The target is an acyl-CoA thioesterase from Alphaproteobacteria.

Target sequence: MNRPVPGVVDGRPTPLRRADLPAGLWSTEMHIRFGHCDPAGIVYTPKFFDIFNVVIEKWYEGALGLDYYEFIGKRRIGLGYVNAHADFFSPCTMGDTLDVAVAVERIGNSSFALRLHAFRDGTEALRGYFTVVTTDLTIHKSMPVPPDLRAALAGYAKA

Starting minibinder sequence: SDNLFQYFLEALYLAMELLGPEFNYYSNYYDVTFTPNGDDSLIAEVTFVFFLDDGGSITVKFTFLYKIKDDGSLKLLDYEVKVKVKGPDDDDN

In silico complex, binder last:
Amino acid sequence: MNRPVPGVVDGRPTPLRRADLPAGLWSTEMHIRFGHCDPAGIVYTPKFFDIFNVVIEKWYEGALGLDYYEFIGKRRIGLGYVNAHADFFSPCTMGDTLDVAVAVERIGNSSFALRLHAFRDGTEALRGYFTVVTTDLTIHKSMPVPPDLRAALAGYAKA
Amino acid sequence: SDNLFQYFLEALYLAMELLGPEFNYYSNYYDVTFTPNGDDSLIAEVTFVFFLDDGGSITVKFTFLYKIKDDGSLKLLDYEVKVKVKGPDDDDN
Repeated sequence: MNRPVPGVVDGRPTPLRRADLPAGLWSTEMHIRFGHCDPAGIVYTPKFFDIFNVVIEKWYEGALGLDYYEFIGKRRIGLGYVNAHADFFSPCTMGDTLDVAVAVERIGNSSFALRLHAFRDGTEALRGYFTVVTTDLTIHKSMPVPPDLRAALAGYAKA
Repeated sequence: SDNLFQYFLEALYLAMELLGPEFNYYSNYYDVTFTPNGDDSLIAEVTFVFFLDDGGSITVKFTFLYKIKDDGSLKLLDYEVKVKVKGPDDDDN
């Protein structure tokens, strides 16, 4: 059984249309502001990781129903990243609105991978990938994905 | 160790500065990976790939060695840069 990698042709990523993804995939809007941009008004590429991190935080609450700050503050479970990478298809400029969809790429024992698709007017401008490691913040070591988070991730991935 | 995302941003910004910020729109891909290097150190690898019109590519990889200071901020101890150029028919990978 082969599971195709979305938007890849001849080993190179290509942009998708939003309609190419499942209609029910959770998404949120992000507005490109002056502070994201270089002097030419084009988003300075590293700022997209800040943008995507905000989307992921919203996604935990909005899609998974996770109390994100209780998770870190009270339960002391970290959700930091050990890898991030992105494919850039077209520049974004000040005033653009991005519709950013989140998909679960993989669920491991102590980690999970997220894929983020940022659409401008339905055409993908960039695609980001984040590998999250669940960390016991009391001892500062990786830990298995907690059962409630694992169930939420798996439930979202099936829907 | 407690703020890996801020460390990602710091390493990515340093790599962009060393590369030259005028290359902001020329990279089609980049990757940032952190590897712990003991209790108070880490290695950051930042990779840029530039896909050329003829089908070739240029890969620029920065490797940073950081000390994590007591206040949680990073101190750059050393870095290296590697450049790989692939022609349109070079890579059978």

All structures and binding effects described here are predicted by computation, and none has been measured.

The first design makes two replacements in the starting binder, N28Y and D31V, and predicted affinity is far lower. In the parent, both sit in the first strand: N28 pairs its backbone with target F88, while D31 hydrogen-bonds to target N83 and rests against H85. The variant cannot be placed reliably on the target. Valine cannot make the side-chain hydrogen bond of D31, which may matter, but neither replacement can be blamed alone. Both are dropped.

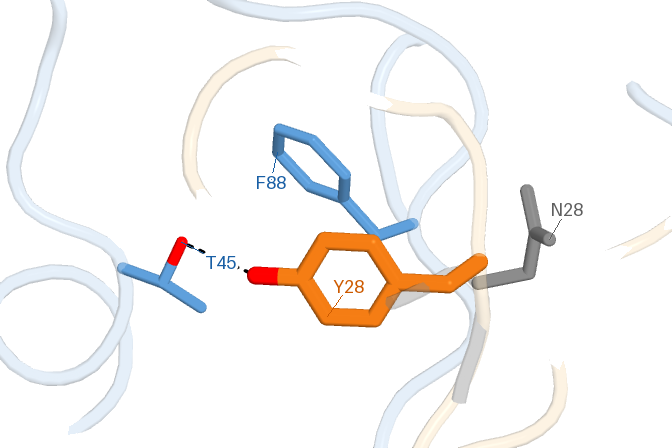
N28Y beside target T45 and F88, with the old side chain in gray, the new one in orange and target residues in blue. In every panel, a dashed line is a polar contact in that particular model; some don't hold up in repeat predictions, and the text doesn't count them.

L4I, in the binder's first helix, leaves predicted affinity about the same. Leucine only grazes target Y81, whereas isoleucine settles against neighbouring G80. This looks like an even trade of small contacts along one target loop, and the parent keeps L4.

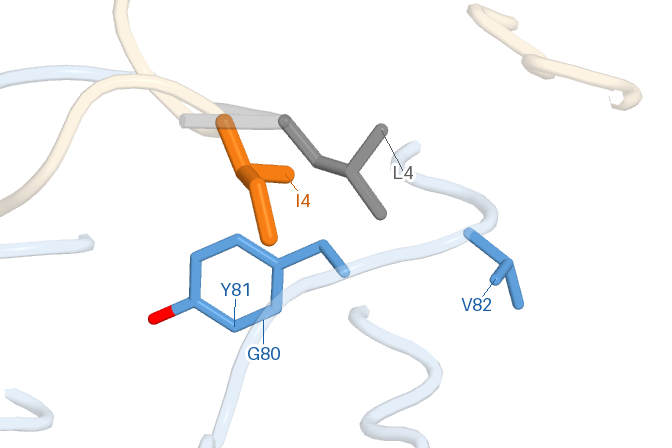
L4I with target G80, Y81 and V82.

With N24D, in the second helix, the modelled interaction is essentially unchanged. Asparagine hydrogen-bonds to the target backbone at V43 and T45, bonds to the T45 side chain and lies against Y44. Aspartate keeps bonds to target T45 but gives up V43 and Y44, at no apparent net cost. N24 stays.

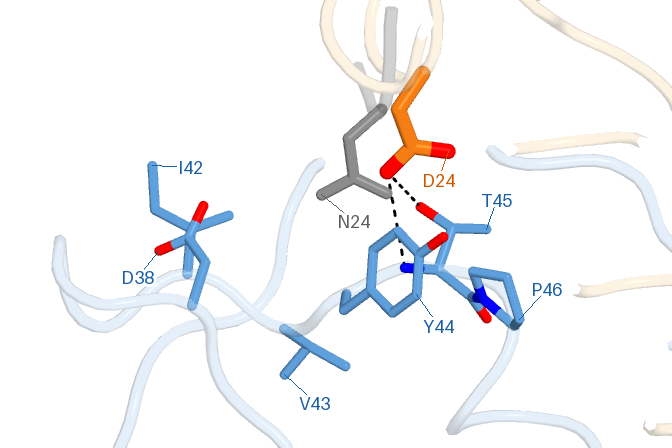
N24D with target D38 and I42 through P46.

Removing the same side chain with N24G also has little effect on predicted affinity. Glycine loses the hydrogen bonds and merely brushes target T45. Elsewhere, binder Y25 gains contact with target Y44, and binder Y13 loses its packing against target K47. The polar network at position 24 appears dispensable in this parent, which is retained.

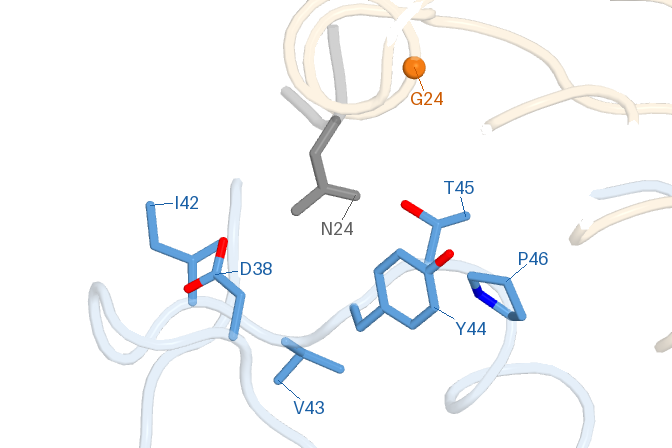
N24G near target D38, V43, Y44 and T45.

F8Y makes the modelled interaction weaker. In the parent, F8 reaches from the first helix to target A84; with tyrosine, no dependable bound arrangement emerges. The added hydroxyl may be hard to accommodate at a close, nonpolar contact, though there are no new contacts to confirm this. F8 is kept.

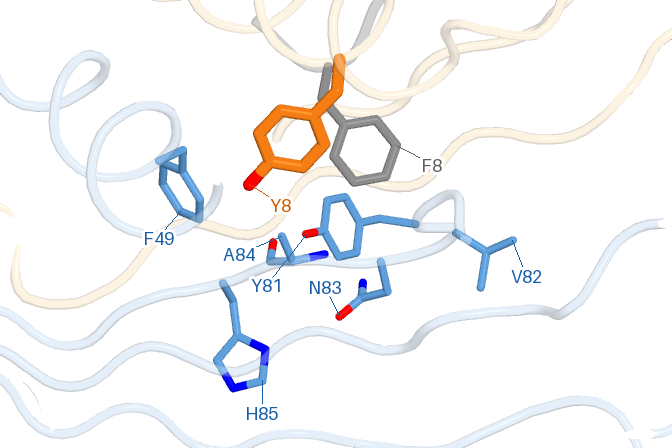
F8Y with target F49 and Y81 through H85.

The next design combines F5W with N24D, and predicted affinity holds level. In the first helix, tryptophan meets the same target residues as phenylalanine, F49, D50, N53 and Y81, suggesting room for a larger ring. Binder D24 bonds to target T45 and touches Y44, while binder Y13 loses its packing against target K47. Neither replacement is carried forward.

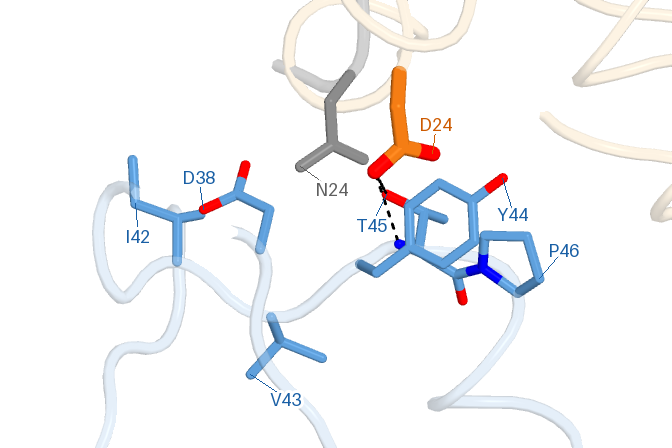
N24D, from the paired replacement, near target V43, Y44 and T45.

T33A makes no appreciable difference to the modelled interaction. Threonine, in the first strand, hydrogen-bonds to target N83, while alanine only skims V82 and N83. Binder D31 and V32 also bond to target N83, which may make the threonine's contribution redundant. The parent is unchanged.

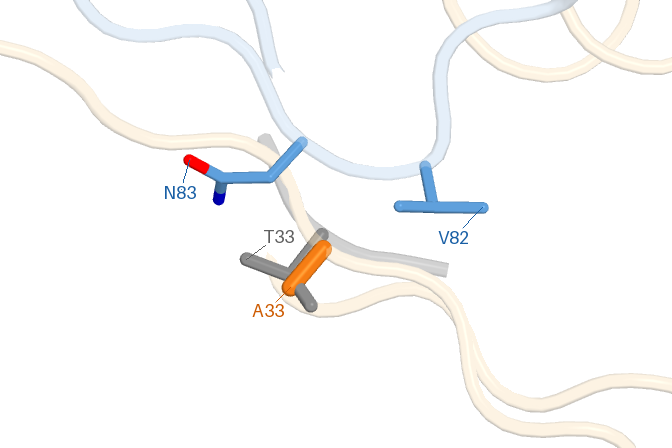
T33A beside target V82 and N83.

Predicted affinity is again about the same with N24Q and F51D together. Glutamine keeps bonds to target T45 and contact with Y44, and reaches D38 with a hydrogen bond. In the second strand, F51 lies against target R12, which aspartate scarcely reaches despite its complementary charge. The effects could be small or could cancel, and neither replacement is kept.

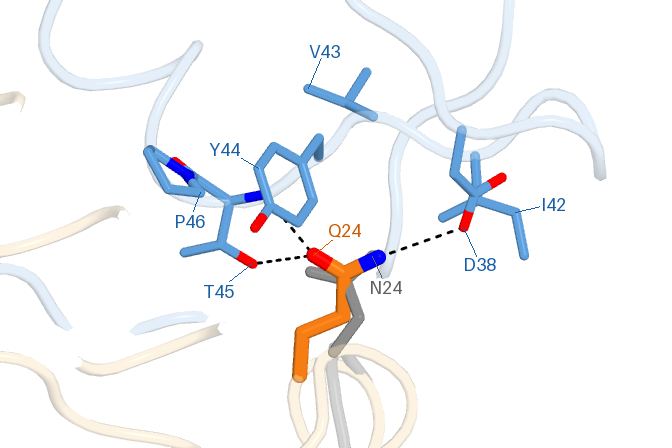
N24Q near target D38, Y44 and T45.

With Y30V, in the first strand, the modelled interaction gets much stronger. Tyrosine contacts target T45, F49 and F88 while pairing its backbone with A86. Valine keeps the pairing and the contacts with the phenylalanines but leaves T45, and binder N24 gains a hydrogen bond to target D38. A compact, beta-branched residue suits a strand and may fit this hydrophobic patch with less crowding. This design becomes the parent.

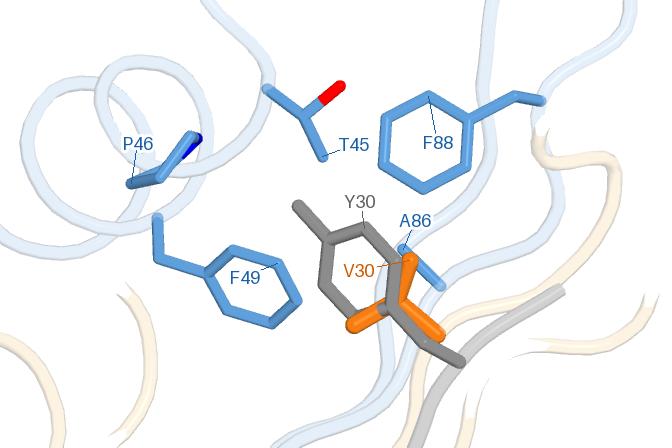
Y30V among target T45, P46, F49, A86 and F88.

On the new parent, N24M gives lower predicted affinity. Asparagine now hydrogen-bonds to target D38, V43 and T45, and methionine retains only the contact with Y44. Since glycine is tolerated in the earlier parent, lost bonds are an incomplete explanation. They may matter more alongside binder V30, or a long nonpolar side chain may sit poorly among these polar groups. N24 remains.

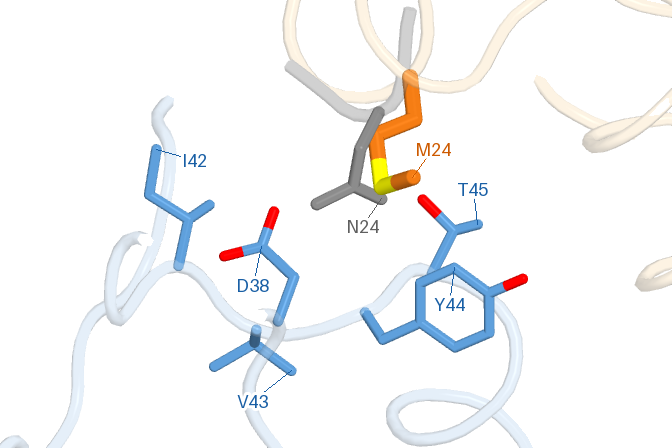
N24M with target D38 and I42 through T45.

Y29Q makes the modelled interaction stronger. Like tyrosine, glutamine at this first-strand position lies against target H85, and it adds a hydrogen bond to D87. A flexible amide plausibly suits these polar neighbours better. Other changes may contribute: binder D31 bonds to target H85, binder F51 meets target P13, and the backbone of binder L52 bonds to target R12, although binder L9 loses contact with target D50. Q29 joins V30 in the parent.

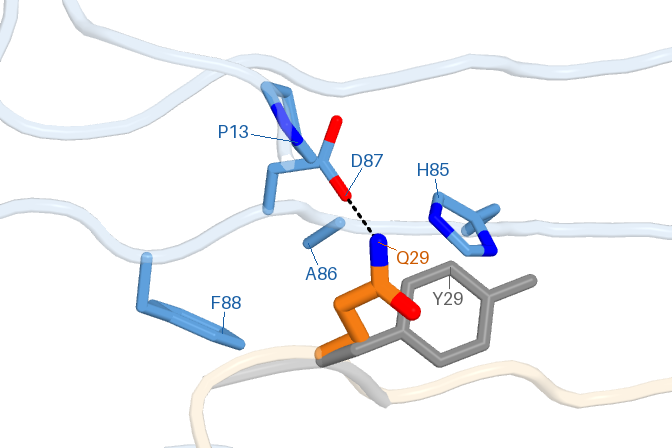
Y29Q with target P13 and H85 through F88.

Predicted affinity is higher when S27I and F34L are made together. Serine, in the loop before the first strand, hardly reaches target F88, whereas isoleucine nestles against both T45 and F88. At position 34, leucine preserves the backbone pairing with target V82. Meanwhile, binder F5 loses contact with target F49 and D50, and binder D31 stops packing against target H85. The added hydrophobic bulk in the loop is a plausible benefit, but the design does not separate the two replacements. Both are carried forward.

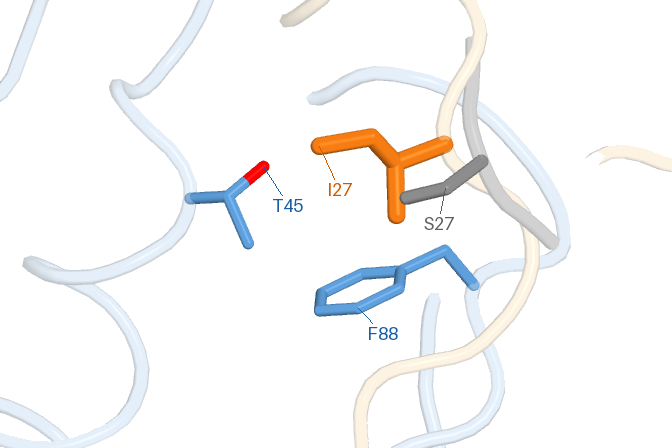
S27I beside target T45 and F88.

L9K, in the first helix, lowers predicted affinity. In the current parent, leucine rests against target D50. Lysine forms no salt bridge there and makes only glancing contact with target Y44 and P46. The binder shifts: its F5 leaves target N53 and Y81, its N3 takes up those contacts, and its L4 moves from target G80 to F49. A charge here seems to disturb how the helix sits, even with an acidic residue nearby. L9 is retained.

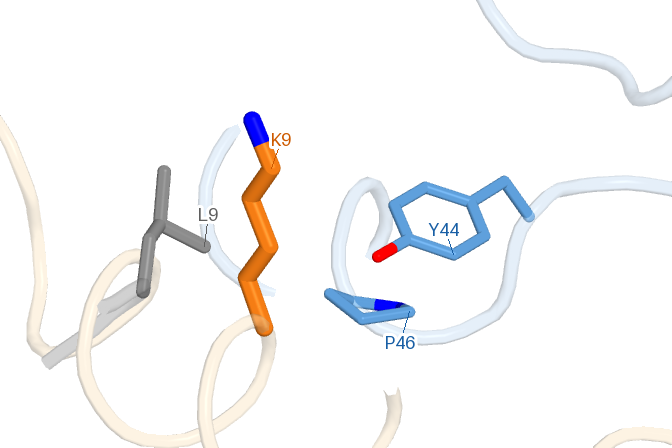
L9K near target Y44 and P46, with the old binder superimposed on the new pose.

Y25R leaves the modelled interaction about as strong as the parent's. Tyrosine, in the second helix, lies against target I42 and P91, while arginine finds no consistent partner. Those ring contacts therefore appear not to be essential. The parent keeps Y25.

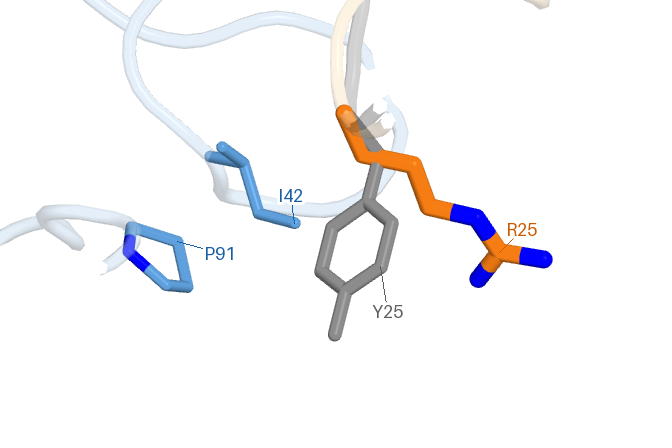
Y25R with target I42 and P91.

With L4F, predicted affinity scarcely moves. Leucine now contacts target G80, and phenylalanine trades this for a faint touch on Y81. As with isoleucine earlier, a different hydrophobic shape seems to offer no advantage at this end of the helix, and L4 stays.

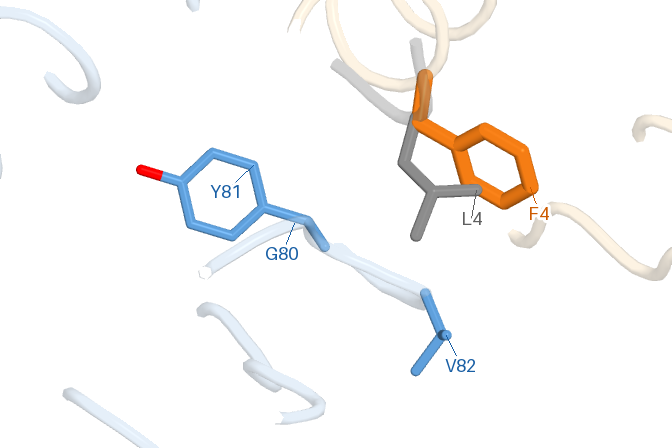
L4F beside target G80, Y81 and V82.

The modelled interaction gets weaker with Y25F. The ring leaves target I42 and P91 and only grazes D38. The binder also repositions, so that its F5 loses target Y81, its F8 loses target A84, and its L4 moves from target G80 to Y81, N83 and A84. Because arginine gives up the same local contacts without penalty, the wider shift is the likelier cause. The contacts do not explain why removing a hydroxyl produces it. Y25 is kept.

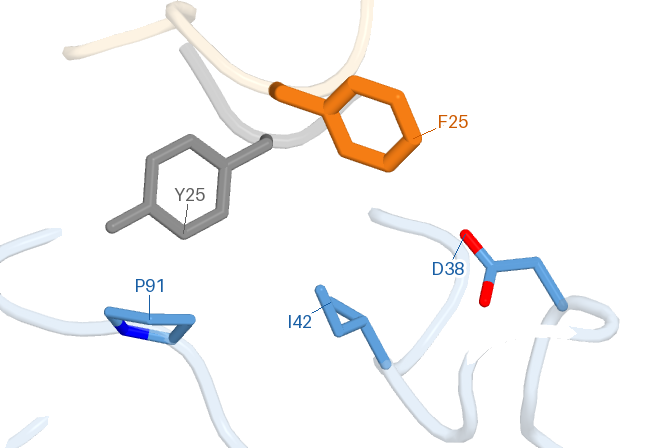
Y25F with target D38, I42 and P91.

S1R has no clear effect on predicted affinity. Serine at the binder's N-terminus is barely within reach of target H140, and the longer arginine lies against it. A contact from a presumably mobile chain end may add little, and the replacement is not adopted.

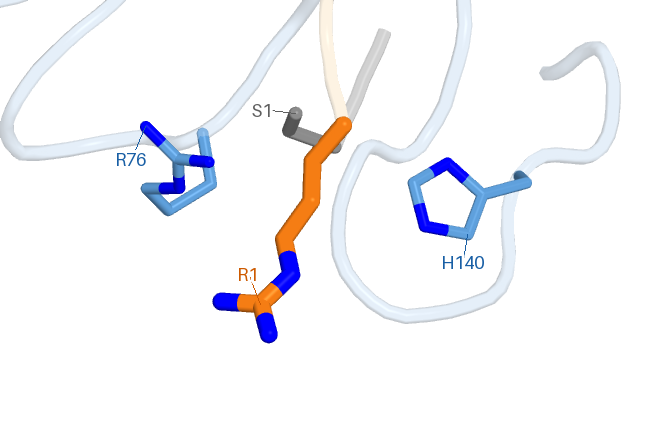
S1R near target R76 and H140.

T33N leaves the modelled interaction much as it is. Asparagine hydrogen-bonds to target N83, as threonine does. Together with the earlier alanine result, this suggests a tolerant strand position, and T33 remains.

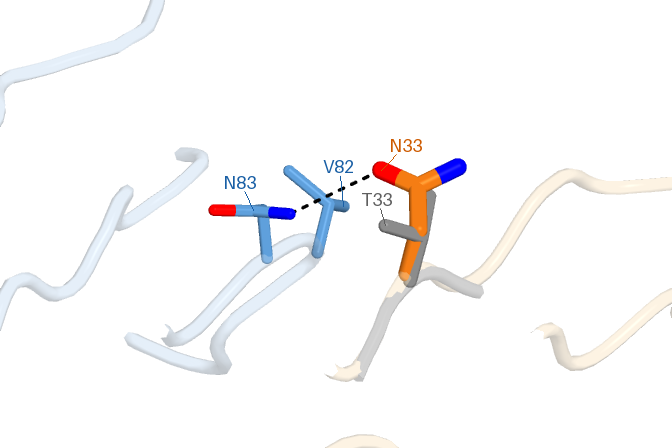
T33N beside target V82 and N83.

The best design overall carries S27I, Y29Q, Y30V and F34L. Its predicted affinity is far higher than that of the starting binder, and its interface is modelled with confidence.

Final minibinder sequence: SDNLFQYFLEALYLAMELLGPEFNYYINQVDVTLTPNGDDSLIAEVTFVFFLDDGGSITVKFTFLYKIKDDGSLKLLDYEVKVKVKGPDDDDN

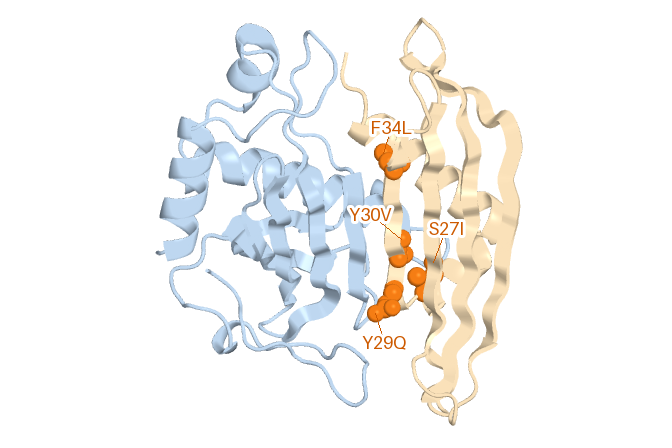
The whole final complex, with the target in pale blue, the binder in pale orange and side chains that differ from the start as orange spheres.

The predictions favor a binder whose first strand pairs with the target's strand from V82 to F88, through the backbone at binder positions 28, 30, 32 and 34. Along it, they prefer a compact hydrophobic residue at 30, facing target F49 and F88, and a polar amide at 29, reaching target H85 and D87. Isoleucine at 27, against target T45 and F88, and leucine at 34 are favored as a pair. Binder D31 supplies hydrogen bonds to target N83 and H85, while the backbones of binder L52, G55 and G56 hold target R12.

On the first helix, the favored design has aromatic rings at 5, against target N53 and Y81, and at 8, against target F49 and A84, with nonpolar leucine at 9. Binder L12, Y13 and M16 cover the target surface around Y44, P46, K47 and F49, though they are not varied here. On the second helix, it keeps a polar residue at 24, beside target D38 and T45, and tyrosine at 25. Binder positions 1, 4 and 33 tolerate the replacements tried. The predictions argue against a hydroxyl on the ring at 8, lysine at 9, methionine at 24, phenylalanine at 25, bulky tyrosine at 30, and the combination of N28Y with D31V.